The landmark of this site is a tyrosine on a target helix, set among lysines and arginines and close to a small greasy patch of methionine and leucine. The target is a GNAT family acetyltransferase from Cyanidiaceae, a family of red algae, and the sequence shown may be only one domain of it. Enzymes of this family transfer an acetyl group from acetyl-CoA to another molecule. The binder is a nanobody, a single antibody domain that makes contact mainly through three loops, CDR1 to CDR3.

Every structure and every verdict on binding here was computed, and nothing was tested in the laboratory.

Target: MSKIIDQQSLMHLYNIMRLKQVKQIDLEQLEALYQQVGWCHRPRRKLHQLMKQSWLCLAIYHQDEGQKHQLIGFGRVVSDQTWNATIWDVVIHPDYQRQGLGKYLVYQMIRLVKRQDIRHITLFAESRALSFYQHLGFEIYAKGMFWFG

Starting nanobody: QVQLVESGGGLVQPGGSLRLSCAASGFTEVPFYMAWFRQAPGKEREGVSWLIVLDGDTTYVDSVKDRFTISRHNANNTVYLQMNMLKPEDTAIYYCAAAGPDSENLGPSDFNYWGQGTQVTVSS

Structure prediction before any mutation:
């Protein structure tokens, strides 16, 4: 069952939430975040490598004064910083979904990419996320190719 | 049912300070921008200061740079505008506003939610 926070709690939560561009992250929390959204297990050694190789990593934290920071959102951008940037791994903790945090995260990634004069922003969306990304201005581009080795 | 309520306006002498507050409620999604606008008698509403809510990035119109500071409080749902070294030219109704991330020019037409305004008067 979803643990959606009611409307009064949303206003309190956004005052204690922070989005940060990060170069390092608590890998235990990141691993747990992927598992909580139902993705295949991603071992910490692989998560360490993706942090090093991604151009931008953005994290959303739930911060309470006197409390440890809880990682509640993550997204990353892979790019050689010339013509193209690709968004990967947009995840929001289940208890914090449906509050606009996913949109916020993706828009901030788009904004940061555009600041580098990069015109082509791509991603690969699951079918259930197509409407979400289309509302953000993405269009379906049906020339993607996968090699499944 | 989004409500933005400004307070803290008043009469102040030139060189003085005021802090405006904007209490926000009723949002179903986190707003991307919060901003202060002002409207002087006989003039169009103009932007003063902008905040990207979760990131904390701030922007100011040149005429108030280094005198005004936009911020938000970690413990409550309030956005502030600290106004220092006030000038008669700062006399206006000040409005709190909020927008989503697709606001390109950050002008009044790009903002979806508005408060009722609070009067700031700078005179001797």
């Amino acid at each position: 069952m979803s643990k959606i926070i009611d409307q009064q709690s949303l206003m309190h939560l956004y005052n204690i939430m922070r989005l940060k561009q990060v170069k390092q992250i608590d890998l235990e929390q990141l691993e747990a975040l992927y598992q909580q959204v139902g993705w295949c297990h991603r071992p910490r050694r692989k998560l360490h490598q993706l942090m090093k190789q991604s151009w931008l990593c953005l994290a959303i934290y739930h911060q309470d004064e006197g409390q440890k920071h809880q990682l509640i959102g993550f997204g990353r951008v892979v790019s050689d910083q010339t013509w193209n940037a690709t968004i990967w791994d947009v995840v929001i903790h289940p208890d914090y979904q449906r509050q606009g945090l996913g949109k916020y995260l993706v828009y901030q990634m788009i904004r940061l990419v555009k600041r580098q004069d990069i015109r082509h922003i791509t991603l690969f969306a699951e079918s259930r996320a197509l409407s979400f990304y289309q509302h953000l201005g993405f269009e379906i581009y049906a020339k993607g190719m996968f090699w499944f080795g | 049912q989004v409500q933005l309520v400004e307070s803290g306006g008043g009469l102040v002498q030139p060189g003085g300070s005021l802090r405006l507050s904007c209490a926000a409620s009723g949002f179903t999604e986190v707003p991307f921008y919060m901003a202060w606008f002002r409207q002087a008698p006989g003039k169009e509403r103009e932007g003063v200061s902008w905040l990207i809510v979760l990131d904390g990035d701030t922007t100011y119109v040149d005429s108030v740079k280094d005198r005004f500071t936009i911020s938000r409080h970690n413990a409550n749902n309030t956005v502030y505008l600290q106004m220092n070294m006030l000038k008669p030219e700062d006399t206006a109704i000040y409005y709190c506003a909020a927008a989503g991330p697709d606001s390109e020019n950050l002008g009044p037409s790009d903002f979806n939610y508005w408060g009722q305004g609070t009067q700031v008067t700078v005179s001797s």

Numbers simply count along each chain shown, so the nanobody's do not follow an antibody numbering scheme. The landmark is the target's Tyr104. In the starting model, the nanobody's Leu54, in CDR2, sat against it and against the target's Met17, while Asp55 hydrogen-bonded to it and to the target's Gln108. In CDR1, Phe32 also touched Tyr104, and Glu29 formed a salt bridge with the target's Lys103. CDR3 contributed little beyond Pro101, which rested on the target's Tyr107.

## Mutant 1: proline 101 to aspartate, glycine 100 to threonine

These two CDR3 substitutions were made together, and predicted binding was improved, so the pair became the baseline. Pro101 had only rested against the target's Tyr107. Asp101 kept that contact, added a hydrogen bond to Tyr107 and formed a salt bridge with the target's Lys103. Gly100 had held no steady contact, whereas Thr100 hydrogen-bonded to Lys103 through its backbone. An acid facing a lysine is a likely reason for the gain, but the two substitutions were never separated.

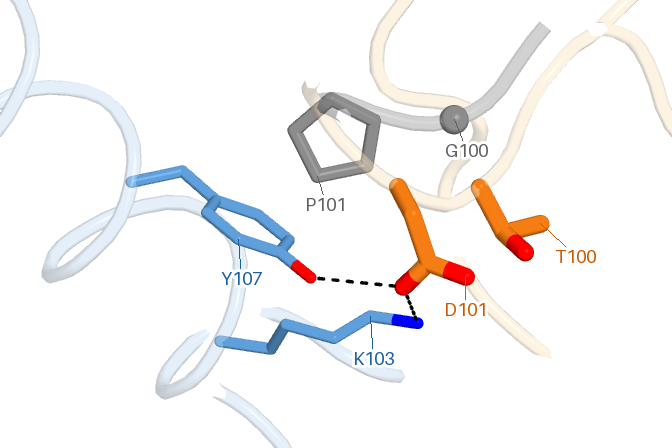
Close-up of proline 101 to aspartate and glycine 100 to threonine, with old side chains gray, new ones orange and the target's Lys103 and Tyr107 blue. Each close-up shows one of several predicted models, with close polar atoms joined by dashes; the text counts only contacts that most of the models share.

## Mutant 2: phenylalanine 32 to glutamine, aspartate 55 to leucine

With one substitution in CDR1 and one in CDR2, predicted binding was reduced, and the baseline stayed as it was. Phe32 had lain against the target's Tyr104 and Tyr107. Gln32 still touched both and gained a hydrogen bond to Gln108, so its own contacts do not account for the loss. Asp55 had hydrogen-bonded to Tyr104 and Gln108, while Leu55 gave up both bonds and touched only the target's Leu19. The loss of polar pairing at 55 may have mattered, though the mutant cannot show which substitution did the harm.

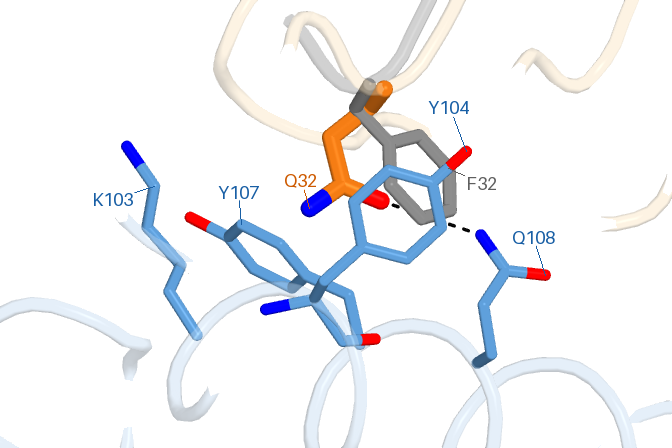
Close-up of phenylalanine 32 to glutamine, with the target's Tyr104, Tyr107 and Gln108 among the residues drawn.

## Mutant 3: aspartate 55 to glutamate

This single CDR2 substitution was disfavored by the calculation, and the baseline was kept. Asp55 had hydrogen-bonded to both Tyr104 and Gln108 of the target. Glu55 kept the bond to Gln108 and touched Leu19, but lost the one to Tyr104. The charge was the same and only the length differed, which suggests that the shorter acid fits better here.

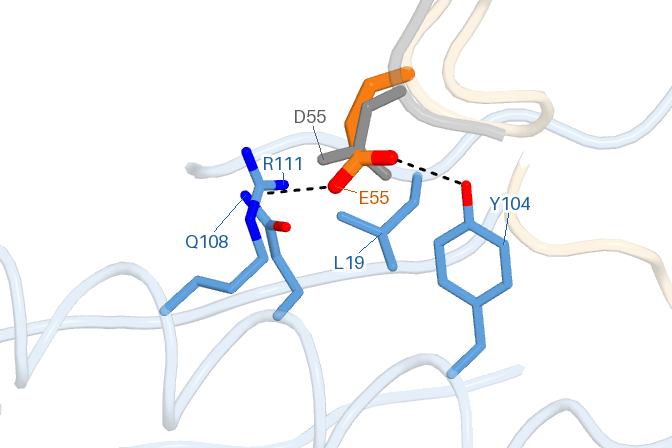
Close-up of aspartate 55 to glutamate, with the target's Leu19, Tyr104, Gln108 and Arg111 drawn.

## Mutant 4: aspartate 55 to tyrosine, threonine 100 to isoleucine

Computed binding went down sharply for this pair, in CDR2 and CDR3, and the baseline did not change. Before the substitutions, Asp55 hydrogen-bonded to the target's Tyr104 and Gln108, and Thr100 reached Lys103 through a backbone hydrogen bond. The model of the mutant placed neither new residue dependably, so there are no new contacts to interpret. Tyrosine is much bulkier than aspartate and carries no charge, which may have suited position 55 poorly, but the share owed to isoleucine 100 is unknown.

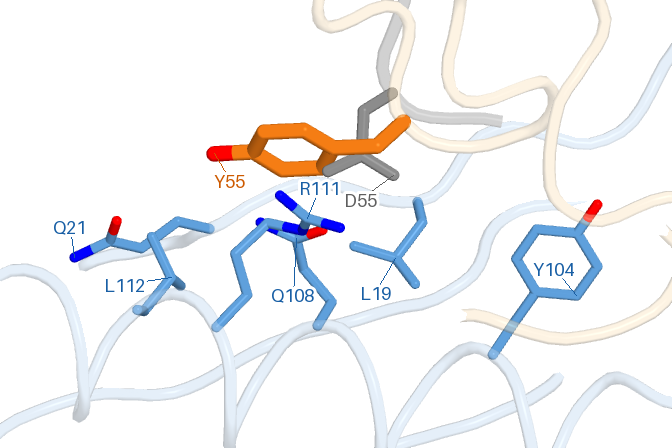
Close-up of aspartate 55 to tyrosine, with the target's Leu19, Tyr104, Gln108 and Arg111 among the residues drawn.

## Mutant 5: aspartate 102 to tyrosine

Predicted binding was stronger with this lone CDR3 substitution, which was carried into the baseline. Asp102 had touched only the target's Tyr107. Tyr102 lay across Tyr107, Ile110, Arg111 and Lys114, and the nanobody's Glu104 now touched Lys114 as well. A large aromatic side chain can cover more of this helix than a small acid, which probably explains the gain.

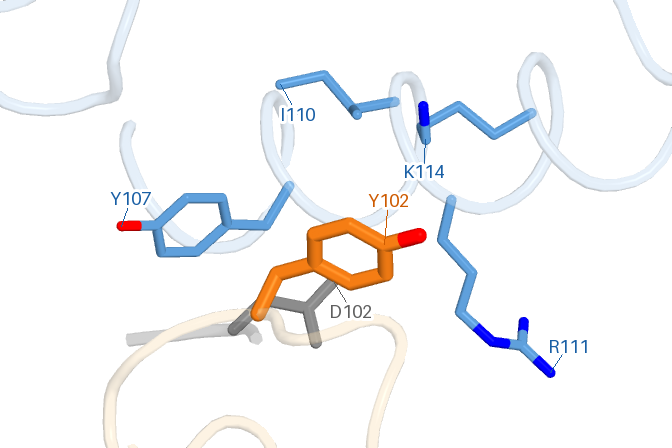
Close-up of aspartate 102 to tyrosine, with the target's Tyr107, Ile110, Arg111 and Lys114 drawn.

## Mutant 6: leucine 54 to aspartate

For this CDR2 substitution, predicted binding was far weaker, and the baseline stood. Leu54 had nestled against the target's Met17, Leu19 and Tyr104, while its backbone hydrogen-bonded to Leu19 and Tyr104. No trustworthy arrangement emerged for Asp54, so its contacts cannot be described. The likeliest reason is that a charged side chain is a poor match for a largely greasy pocket.

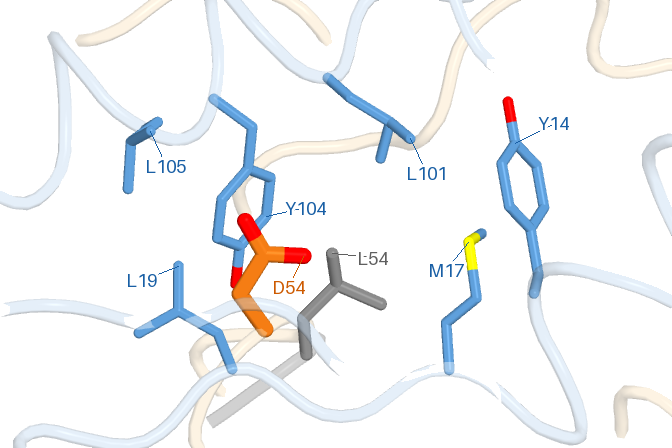
Close-up of leucine 54 to aspartate, laid onto the earlier design's pose, with the target's Met17, Leu19 and Tyr104 among the residues drawn.

## Mutant 7: glycine 26 to tyrosine

At the start of CDR1, this substitution left predicted binding essentially unchanged, and the baseline was retained. Gly26 had only grazed the target's Gln7 and Met11. Tyr26, despite its size, only grazed Met11. The position seems to lie too far toward the edge for the added ring to find a firm partner.

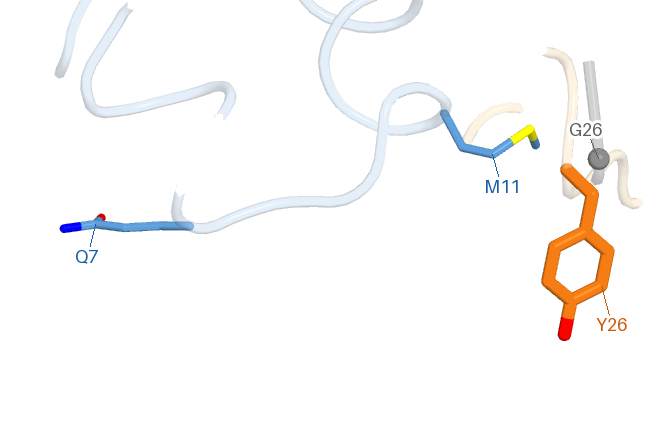
Close-up of glycine 26 to tyrosine, with the target's Gln7 and Met11 drawn.

## Mutant 8: glutamate 29 to arginine

Reversing the charge at this CDR1 position gave weaker predicted binding, and the baseline was not replaced. Glu29 had formed a salt bridge with the target's Lys103. Arg29 lost it and rested on Gln99 instead. Two positive side chains repel each other, so an arginine near Lys103 was probably unwelcome.

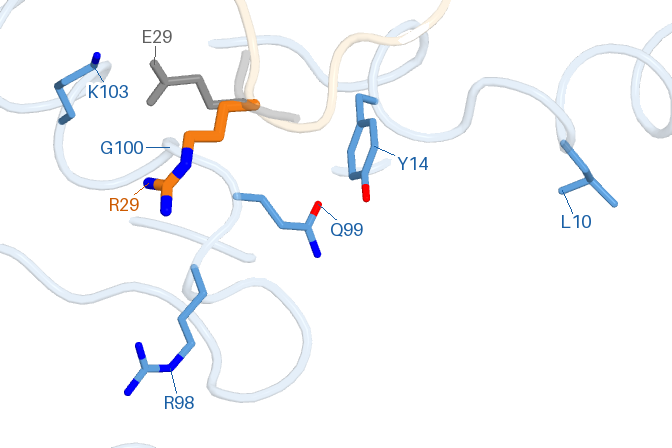
Close-up of glutamate 29 to arginine, with the target's Gln99, Gly100 and Lys103 among the residues drawn.

## Mutant 9: phenylalanine 32 to proline

This CDR1 substitution, tested alone, was strongly disfavored by the calculation, and the baseline remained. By this stage Phe32 covered the target's Tyr104, Tyr107, Gln108 and Arg111. The mutant's binding arrangement could not be modelled with confidence, so nothing can be said about what Pro32 touched. Proline is smaller and has no aromatic ring, and the loss of that broad surface is a reasonable explanation.

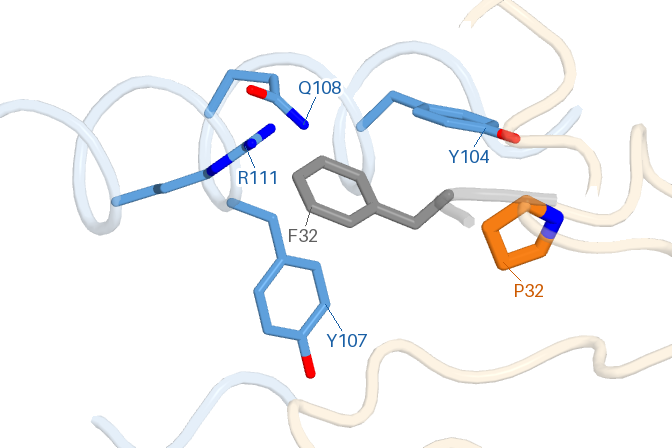
Close-up of phenylalanine 32 to proline, with the target's Tyr104, Tyr107, Gln108 and Arg111 drawn.

## Mutant 10: isoleucine 52 to threonine

Predicted binding was improved by this CDR2 substitution, and the mutant became the baseline. Ile52 had touched the target's Arg111, and Thr52 did the same. The difference lay in its neighbors: Asp55 now formed a salt bridge with Arg111, and Asp57 formed one with Arg115. Threonine is smaller and more polar than isoleucine, which may sit more easily among these charged groups.

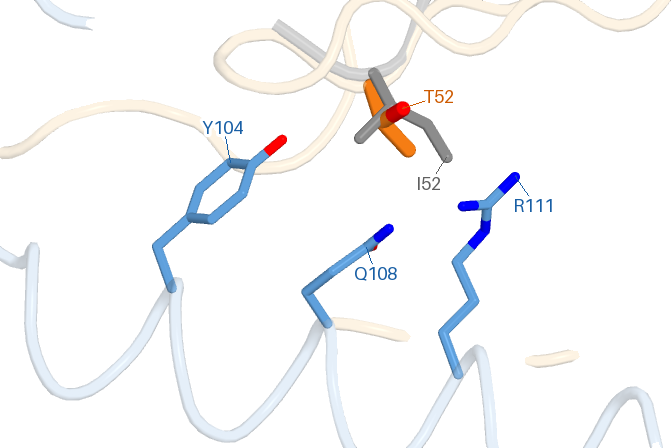
Close-up of isoleucine 52 to threonine, with the target's Tyr104, Gln108 and Arg111 drawn.

## Mutant 11: phenylalanine 32 to isoleucine, valine 53 to tyrosine

Together, these CDR1 and CDR2 substitutions lowered computed binding, and the baseline was unchanged. Ile32 still touched the target's Tyr104 and Tyr107, but no longer reached Gln108 or Arg111 as Phe32 had. Tyr53 kept Val53's backbone hydrogen bond to Tyr104, and added contact with Tyr14 and a hydrogen bond to Asn15. Meanwhile Asp55 lost its hydrogen bond to Gln108. The smaller, non-aromatic side chain at 32 may have cost more than tyrosine 53 supplied, but the pair was not separated.

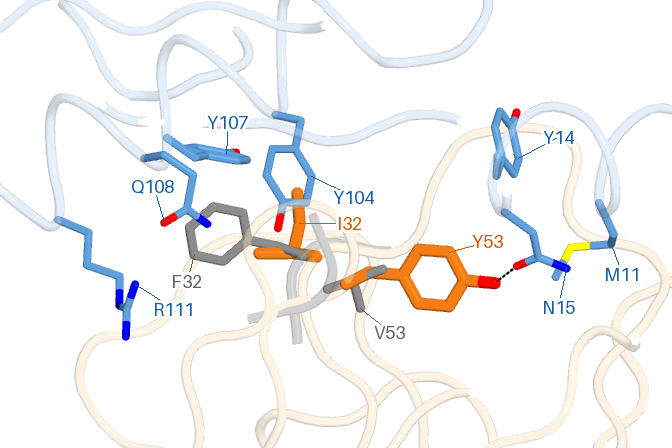
Close-up of phenylalanine 32 to isoleucine and valine 53 to tyrosine, with the target's Tyr14, Asn15, Tyr104 and Arg111 among the residues drawn.

## Mutant 12: glycine 26 to methionine

Position 26 was substituted again, and predicted binding was about the same, so the baseline stayed in place. Gly26 had no steady partner on the target, whereas Met26 rested on Gln7. That one extra contact, at the margin of the interface, was apparently too little to matter.

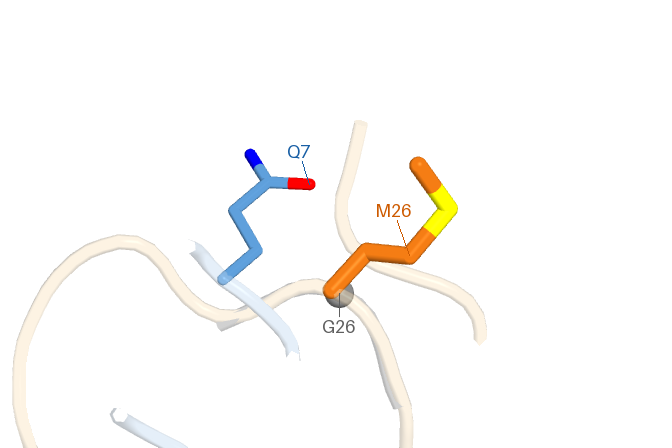
Close-up of glycine 26 to methionine, with the target's Gln7 drawn.

## Mutant 13: phenylalanine 32 to isoleucine, aspartate 57 to glutamine

This pairing of CDR1 and CDR2 substitutions made predicted binding much weaker, and the baseline held. As before, Ile32 kept the target's Tyr104 and Tyr107 but lost Gln108 and Arg111. Asp57 had formed salt bridges with Arg111 and Arg115, while Gln57 made no steady contact. Glutamine carries no charge to pair with those arginines, a plausible part of the loss, although isoleucine 32 changed at the same time.

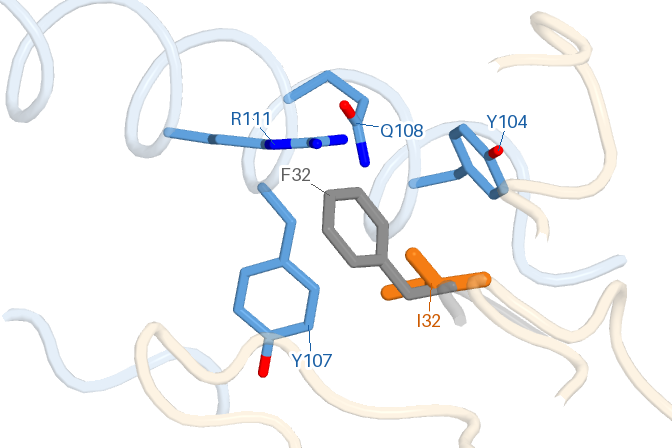
Close-up of phenylalanine 32 to isoleucine, with the target's Tyr104, Tyr107, Gln108 and Arg111 drawn.

## Mutant 14: glycine 26 to leucine

Once more at position 26, the calculation found no real change in predicted binding, and the baseline was kept. Leu26 made only glancing contact with the target's Gln7 and Met11, where Gly26 had made nothing steady. A few contacts appeared elsewhere, including hydrogen bonds from Arg72 to Asn15 and from Asn77 to Tyr14, yet they brought no predicted benefit. The contacts do not explain why.

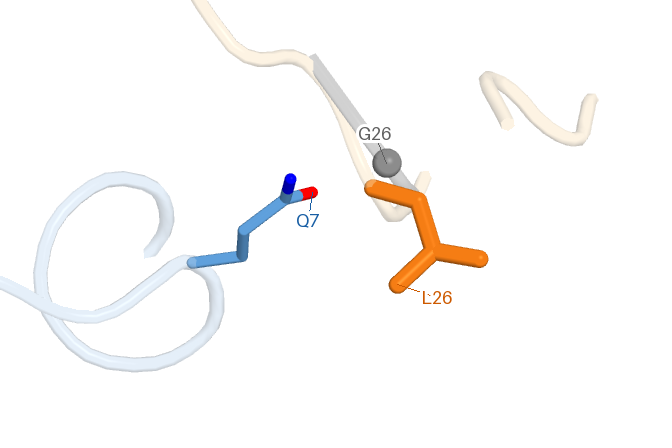
Close-up of glycine 26 to leucine, with the target's Gln7 drawn.

## Mutant 15: tyrosine 33 to phenylalanine, aspartate 55 to serine

With these CDR1 and CDR2 substitutions combined, predicted binding was greatly reduced, and the baseline was left as it was. Tyr33 had merely brushed the target's Arg111, and Phe33 had no steady contact. Asp55 had hydrogen-bonded to Tyr104 and Gln108 and paired with Arg111, but Ser55 made only faint contact with Leu19, Tyr104 and Gln108. Serine is uncharged and cannot replace a salt bridge, which may explain much of the drop, though the mutant does not isolate it.

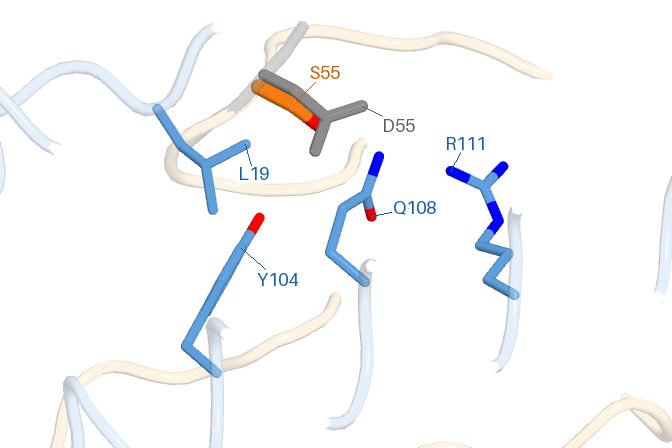
Close-up of aspartate 55 to serine, with the target's Leu19, Tyr104, Gln108 and Arg111 drawn.

## The final design

The best design overall was mutant 10, which carried threonine 52, threonine 100, aspartate 101 and tyrosine 102. Its predicted binding was much stronger than that of the starting nanobody, and its interface was modelled with confidence.

Final nanobody: QVQLVESGGGLVQPGGSLRLSCAASGFTEVPFYMAWFRQAPGKEREGVSWLTVLDGDTTYVDSVKDRFTISRHNANNTVYLQMNMLKPEDTAIYYCAAATDYSENLGPSDFNYWGQGTQVTVSS

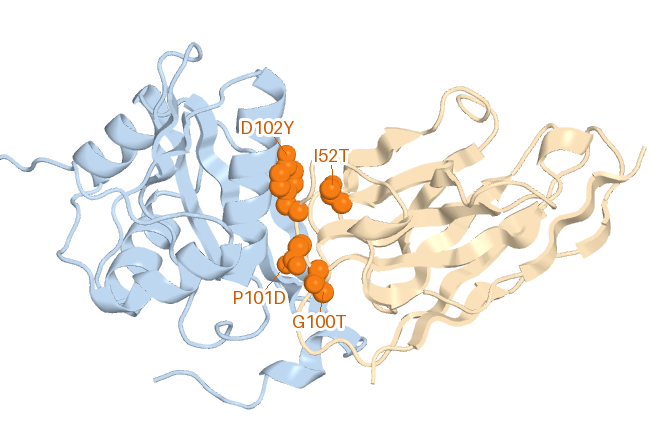
The whole final complex, with the target pale blue, the nanobody pale orange and the side chains that differ from the start shown as orange spheres.

## What this target wants from a binder

The predictions favor a binder that sets a greasy, aromatic core around the target's Tyr104 and rings it with acids. Position 54 needs a greasy side chain such as leucine against Met17, Leu19 and Tyr104, and aspartate there was strongly disfavored. Position 32 favors phenylalanine. Proline alone was much worse, while glutamine and isoleucine fared badly only in company with other substitutions, so their own cost is uncertain.

Acids suit the positive side chains around that core. Glutamate 29 faces Lys103, and arginine there was predicted to be worse. Aspartate 55 serves Tyr104, Gln108 and Arg111, and even glutamate was a step down; leucine, tyrosine and serine also went with losses, each alongside another substitution. Aspartate 57 pairs with Arg111 and Arg115, and its replacement by glutamine was tested only together with isoleucine 32. Aspartate 101 meets Lys103 and Tyr107, with its benefit shared with threonine 100.

Not every position near the positive helix calls for an acid, however. At 102, a broad tyrosine over Tyr107, Ile110 and Arg111 was favored over aspartate, and at 52 a small, polar threonine was favored over isoleucine. Position 26 offers little: tyrosine, methionine and leucine all left predicted binding about where it was. The things to avoid are a charge in the greasy pocket, a positive side chain beside Lys103, and the loss of the ring at 32 or the short acid at 55.